Minibinder design against the ribosomal processing cysteine protease Prp

Target, Prp from Bacillota (possibly a single domain): MIHVRVKRAGGMISRVTVSGHAGSAPKGEDLICSAVSALVQTFYFSLQRLLQLDVNADVRDGYLAVSIPAEIQAETEAKVALLANSMLVGLEEIDRSYPGFLKVSEE

Starting minibinder: GSSTFTKEELELLAANMKTAFEALNEELLDLDVPLTDEEEDEFISIVDDLLDAADGGEVSADTVDDLMTAFFDLIIRILKRAQEENS

Structure prediction before any mutation:
Amino acid sequence: MIHVRVKRAGGMISRVTVSGHAGSAPKGEDLICSAVSALVQTFYFSLQRLLQLDVNADVRDGYLAVSIPAEIQAETEAKVALLANSMLVGLEEIDRSYPGFLKVSEE
Amino acid sequence: GSSTFTKEELELLAANMKTAFEALNEELLDLDVPLTDEEEDEFISIVDDLLDAADGGEVSADTVDDLMTAFFDLIIRILKRAQEENS
Repeated sequence: MIHVRVKRAGGMISRVTVSGHAGSAPKGEDLICSAVSALVQTFYFSLQRLLQLDVNADVRDGYLAVSIPAEIQAETEAKVALLANSMLVGLEEIDRSYPGFLKVSEE
Repeated sequence: GSSTFTKEELELLAANMKTAFEALNEELLDLDVPLTDEEEDEFISIVDDLLDAADGGEVSADTVDDLMTAFFDLIIRILKRAQEENS
């Protein structure tokens, strides 16, 4: 099971953690992991490259954590919220389509 | 308020979508379930729509949300198709 955990500080997303997908998964779970990775990577690279945020990432086998800086401009914060919401809507659809493979929760 | 995205931001978004899509394609090839021509054409169309919107000047957050949704919907449809071919 893949776990996506969202932490918020003051209503703003401060951290996204993805865990529980390792490279030894069965073939069907490999496809789900690949789709989840595509959504999360789009979000992460957009924060780092597009918004030019100093995003801390902790990447380990079966684990990815992305921490968002607390002190950002309101306009940039709105763009983070848009990108995060788009990713979360997509992840929730994967969970709906494949119950028991993905869980999205608030910390 | 309503945020807008600049042309440069949309060009970087398109580049990030391409990076994510290429990584997905590599995984699909490794699993012997390659992208279909239709799936590739749809990705190209999404990127073209994003860059065309960028050429019109600053782009609304709603337009960016629609294009992001279209991209993620494509990824999910590819997943569903690929899973069915492996069952």

All structures and outcomes below were predicted by computation, and none was checked by experiment.

1. The first mutant changed the starting binder from E to L at position 27, F to Y at position 72 and I to Q at position 76. Predicted binding was greatly reduced. L27 still lay against target S34, but Y72 lost target T42, and Q76 traded target G90 for a hydrogen bond to S97. Nearby, binder M68 lost its packing. Adding polar groups to this largely hydrophobic face of helix 3 may have been costly, though the changes were not separated.

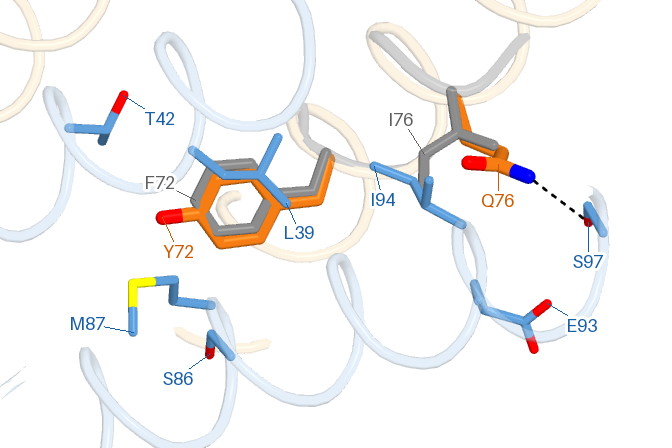
F to Y at position 72 and I to Q at position 76, with old side chains in gray, new ones in orange and target L39, T42, S86, M87, E93, I94 and S97 in blue. These views use one predicted model apiece and draw its polar contacts as dashes; the text counts only contacts that most of the models share.

2. Together, F to K at position 5, D to K at position 65 and I to V at position 76 were computed to be unfavorable. Binder F5 had rested on target K79, while D65 had touched target L82 and hydrogen-bonded to S86. Neither lysine found a lasting partner. The binder shifted, with V76 lying against target E93 and S97.

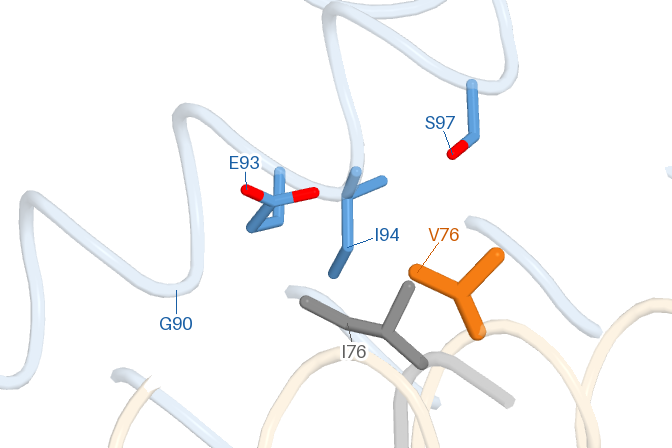
I to V at position 76, with target G90, E93, I94 and S97.

3. With I to H at position 75 alone, computed binding went down sharply. The isoleucine, on helix 3, had nestled against target A35, A38 and L39, whereas histidine held no stable contact and the binder moved. This nonpolar patch probably suited an aliphatic side chain better than a polar ring.

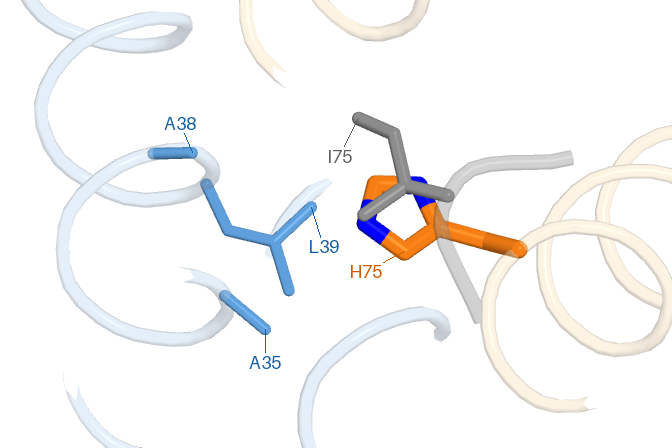
I to H at position 75, with target A35, A38 and L39.

4. Pairing L to F at position 31 with D to V at position 65 was predicted to destabilize the complex severely. Binder L31, on helix 1, had touched target K27 and L31, and valine could not supply the hydrogen bond from D65 to target S86. The mutant could not be placed reliably, so the cause remained unclear.

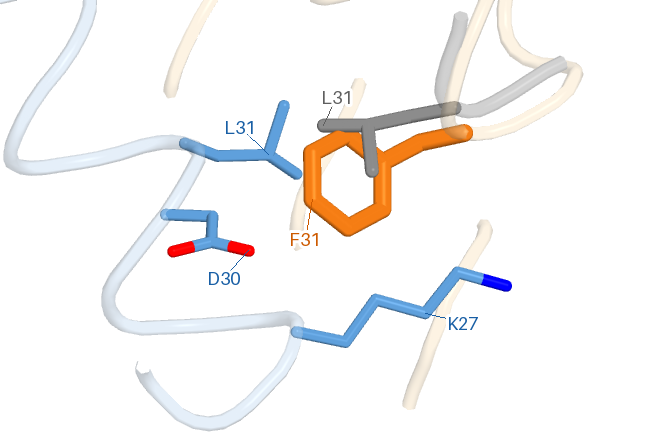
L to F at position 31, with target K27, D30 and L31.

5. M to T at position 68 was predicted to be very harmful. Methionine had reached from helix 3 to target T42, L83 and S86, but threonine only grazed target V89. Binder L13, L24 and I75 also lost contacts. The short, branched side chain was probably unable to fill the same space.

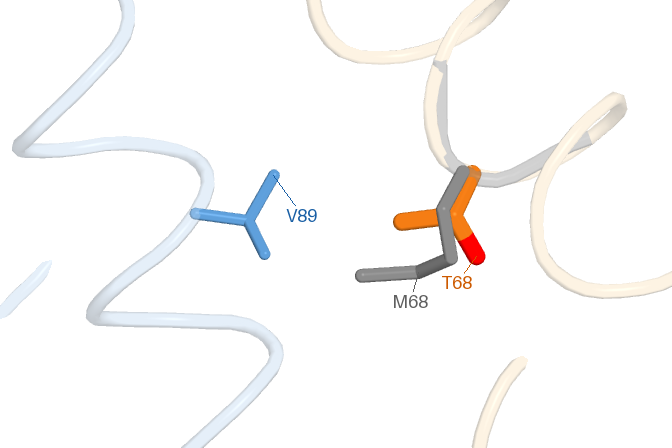
M to T at position 68, with target V89 and the old binder overlaid on the new pose.

6. This mutant combined E to R at position 9, F to Q at position 72 and L to A at position 79. Computed binding fell steeply. The changes removed the acid that had paired with target K79 and two large hydrophobic side chains from helix 3. No dependable arrangement emerged, and the blame could not be divided.

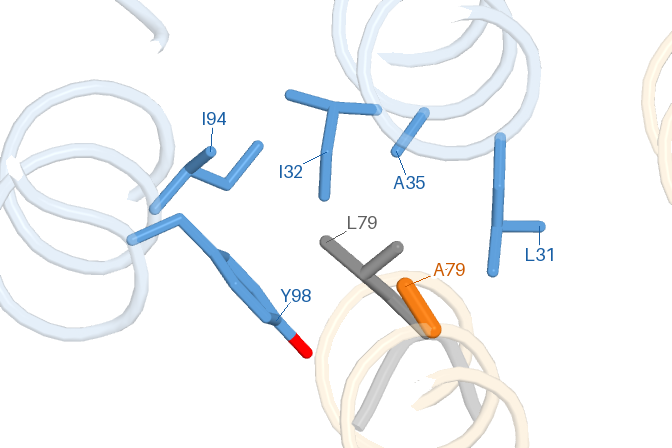
L to A at position 79, with target L31, I32, A35, I94 and Y98.

7. L to P at position 12 was computed to be highly unfavorable. Leucine had leaned on target L50, and with proline the binder's placement became uncertain. Proline lacks the backbone hydrogen-bond donor a helix needs, so it may have distorted helix 1.

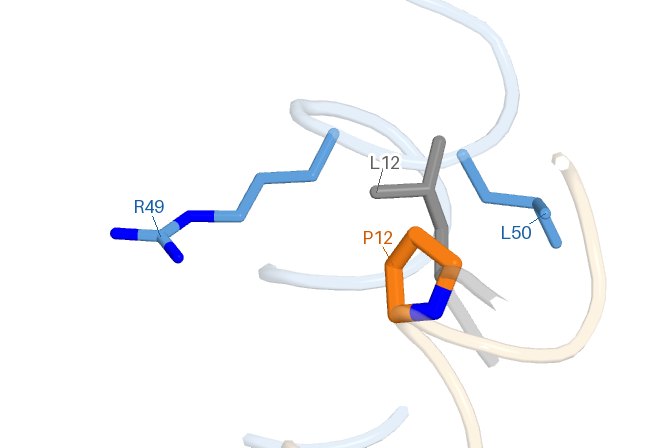
L to P at position 12, with target R49 and L50.

8. After F to I at position 5 and L to D at position 12, predicted binding was much reduced. In the N-terminal loop, I5 met target L50 instead of K79. D12 gave up target L50 and only brushed R49, despite their opposite charges, and binder T4 and E9 lost their bonds to target K79. New contacts farther along helix 1 apparently did not compensate.

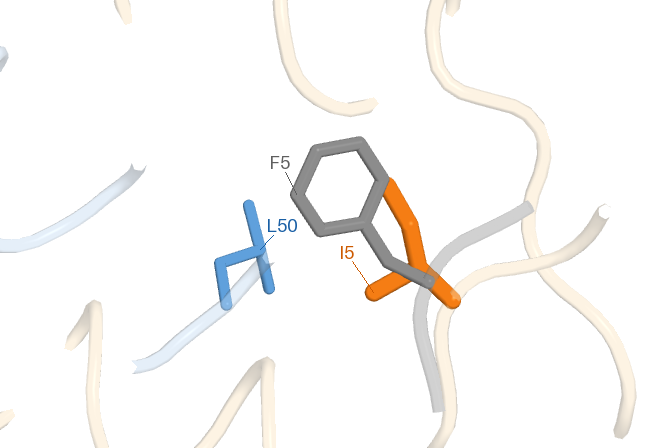
F to I at position 5, with target L50 and the old binder overlaid on the new pose.

9. The single change L to T at position 79 was predicted to destabilize the complex strongly. Leucine had spanned target L31, I32, A35, I94 and Y98, of which threonine reached only L31 and A35. This hydrophobic cluster seemed to need a longer, fully nonpolar side chain.

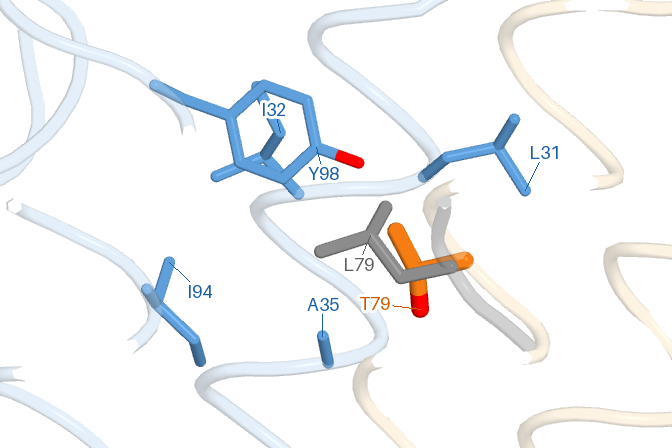
L to T at position 79, with target L31, I32, A35, I94 and Y98.

10. L to E at position 31 with F to M at position 72 left predicted binding essentially unchanged. Binder E31 still touched target L31 but sat near the like charge of D30. M72 retained target L39 and T42 while losing S86 and M87, suggesting that a flexible hydrophobic chain could partly stand in for the ring. Neither change was kept.

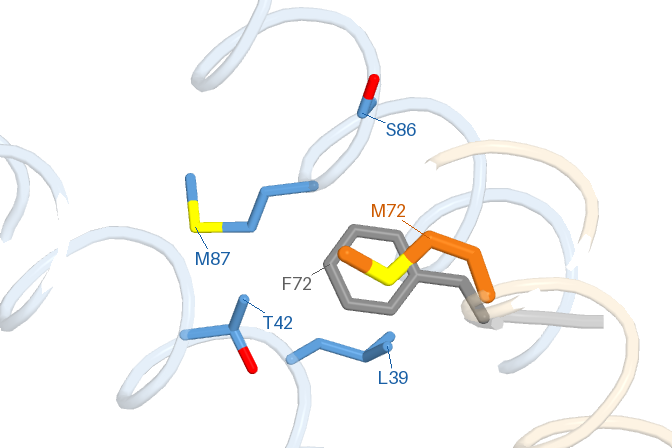
F to M at position 72, with target L39, T42, S86 and M87.

11. When E to R at position 9 accompanied L to I at position 12, computed binding went down. R9 exchanged the salt bridge with target K79 for hydrogen bonds to target Q52 and the L50 backbone. I12 lay on target R49 instead of L50, and binder T4 and F5 let go of K79. Either change could have been responsible.

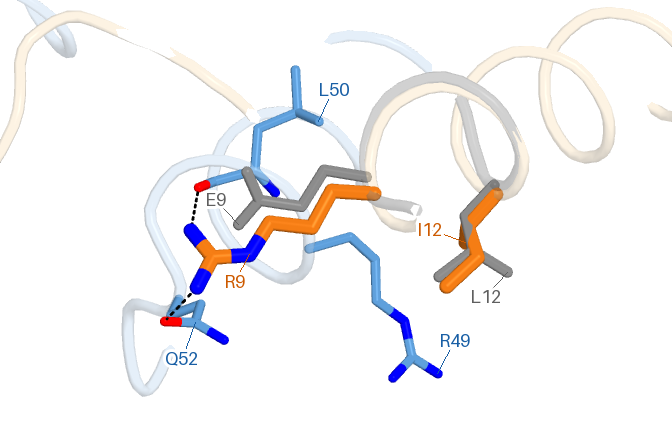
E to R at position 9 and L to I at position 12, with target R49, L50 and Q52 and the old binder overlaid on the new pose.

12. E to Y at position 27 plus L to N at position 28, both on helix 1, was predicted to be harmless but no help. Y27 hydrogen-bonded to target S34, where glutamate had simply rested, and N28 lost a marginal contact with target L31. The binder adopted a different pose, which made these local effects hard to interpret. The starting design remained the running best.

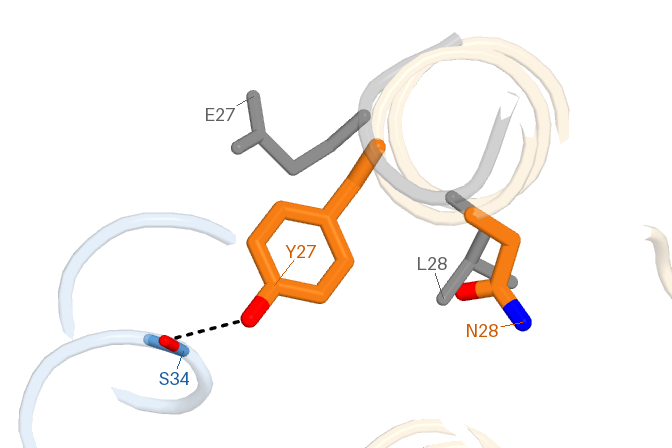
E to Y at position 27 and L to N at position 28, with target S34 and the old binder overlaid on the new pose.

13. D to E at position 65 and I to Y at position 75 reduced predicted binding. E65 no longer held target L82 or S86, and Y75 kept target L39 but lost A35 and A38 as the binder shifted. As with histidine, a ring may have fitted poorly here, although the change at position 65 could also have contributed.

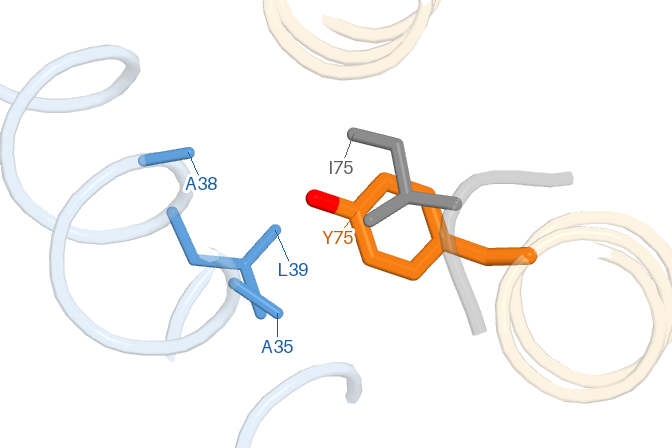
I to Y at position 75, with target A35, A38 and L39.

14. The combination of L to Y at position 31 and A to F at position 61 was computed to be favorable. Y31 preserved the packing against target K27 and L31 and added a hydrogen bond to D30. On helix 3, A61 had scarcely reached target L82, whereas F61 covered target A78, K79 and L82. The added polar bond, the extra buried surface or both could explain the gain. This mutant became the running best.

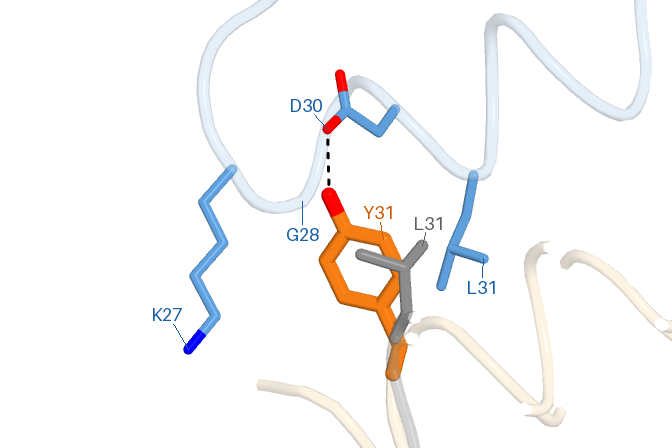
L to Y at position 31, with target K27, G28, D30 and L31.

15. Adding A to I at position 20 improved predicted binding. Alanine had touched only target A38, while isoleucine also reached Q41 and F45. Binder N16 switched a hydrogen bond from target S46 to R49. Better filling of the space beneath helix 1 probably outweighed packing lost at binder F5 and L24, and the change was carried forward.

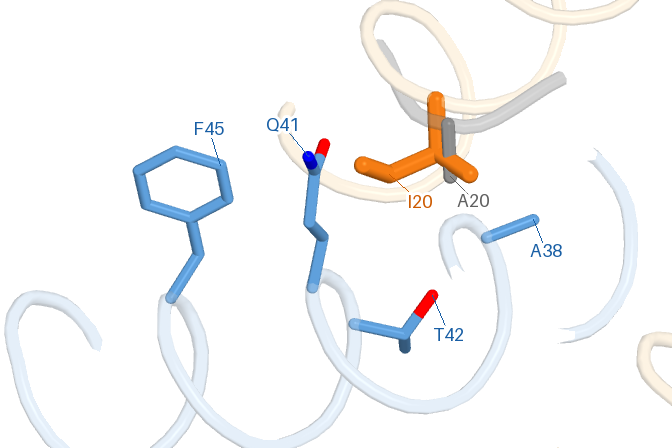
A to I at position 20, with target A38, Q41, T42 and F45.

16. Next came E to R at position 9, N to A at position 16 and I to V at position 76. Computed binding went up. R9 again hydrogen-bonded to target Q52 and the L50 backbone. A16 lost the asparagine's hydrogen bonds but sat against target F45 and R49, and V76 added target L39 to G90, E93 and I94. Binder S2 and S3 gained hydrogen bonds to target K79 and E75, respectively. R9 and V76 had each appeared in unfavorable mutants, so their value may have depended on context. All three changes entered the running best, with none individually credited.

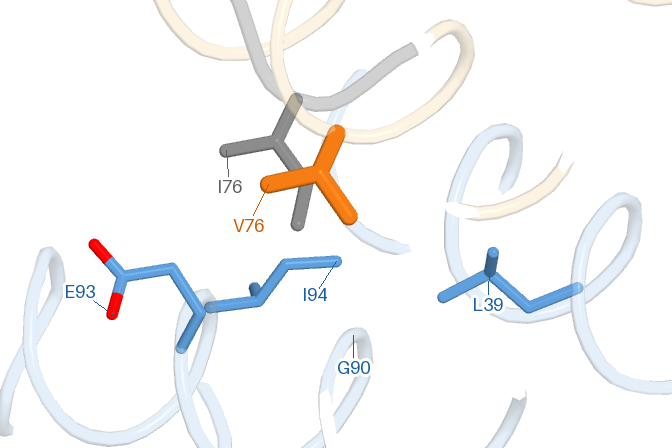
I to V at position 76, with target L39, G90, E93 and I94.

17. With A to H at position 16, predicted binding was about the same. Histidine kept the contacts with target F45 and R49 and hydrogen-bonded to R49, while the backbone of binder L12 lost its bond to that arginine. One bond may simply have replaced the other. Alanine was retained.

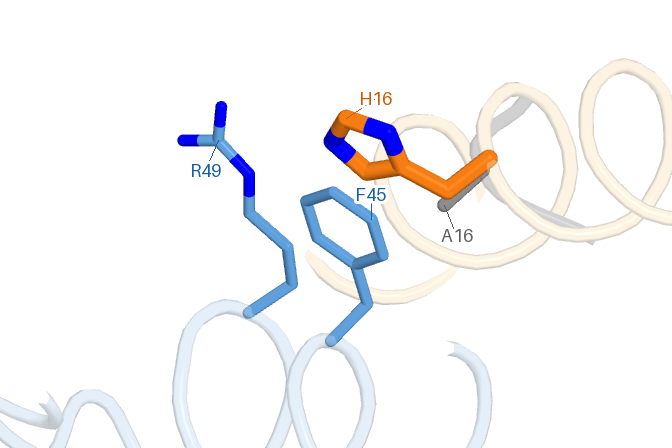
A to H at position 16, with target F45 and R49.

18. K to N at position 80, on helix 3, was computed to be roughly neutral. Lysine had lain against target E93 and Y98 and formed a salt bridge with E93. Asparagine instead hydrogen-bonded to Y98, suggesting that the charge pair was replaceable. The running best kept its lysine.

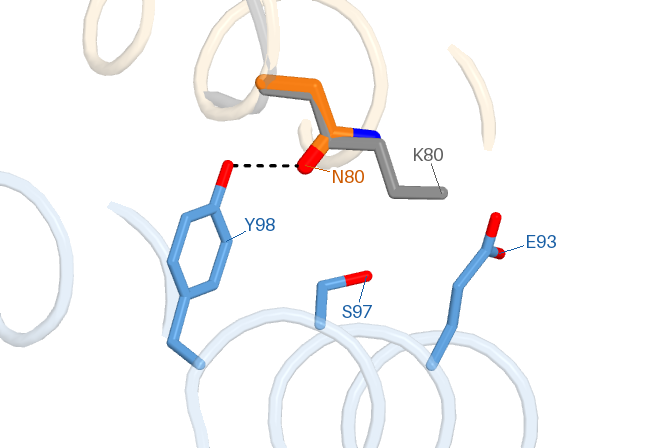
K to N at position 80, with target E93, S97 and Y98.

The best design overall was mutant 16, with predicted binding greatly improved over the start. It had acquired R9, A16, I20, Y31, F61 and V76.

Final sequence: GSSTFTKERLELLAAAMKTIFEALNEELLDYDVPLTDEEEDEFISIVDDLLDAADGGEVSFDTVDDLMTAFFDLIVRILKRAQEENS

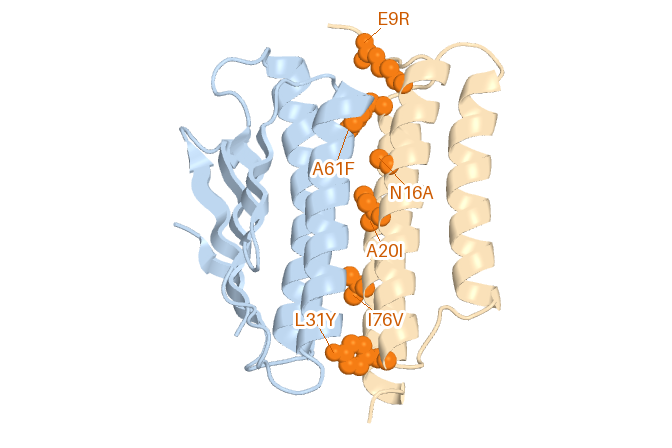
The final complex, with the target in pale blue, the binder in pale orange and side chains that differ from the start as orange spheres.

Against Prp, the predictions favored a hydrophobic face on helix 3: a long side chain such as M68 near target L83, an aliphatic I75 on target A35, A38 and L39, and L79 in the cluster around target I32, I94 and Y98. Single changes supported each of these. Binder F72 sat among them on target L39 and M87, with methionine tolerated in one combination.

The predictions also favored larger side chains where alanine left room. The clearest case was I20 against target A38 and Q41. F61 near target L82 was favorable jointly with Y31, a hydrogen-bond donor to target D30. Binder positions 16 and 80 were more permissive, accepting histidine and asparagine, respectively, while R9 and V76 were supported only as part of a group.

The changes predicted to be worth avoiding were short polar side chains at binder positions 68 and 79, polar rings at position 75, and proline at position 12. Every mutant that replaced binder D65 also had lower computed binding, although that position was never changed alone.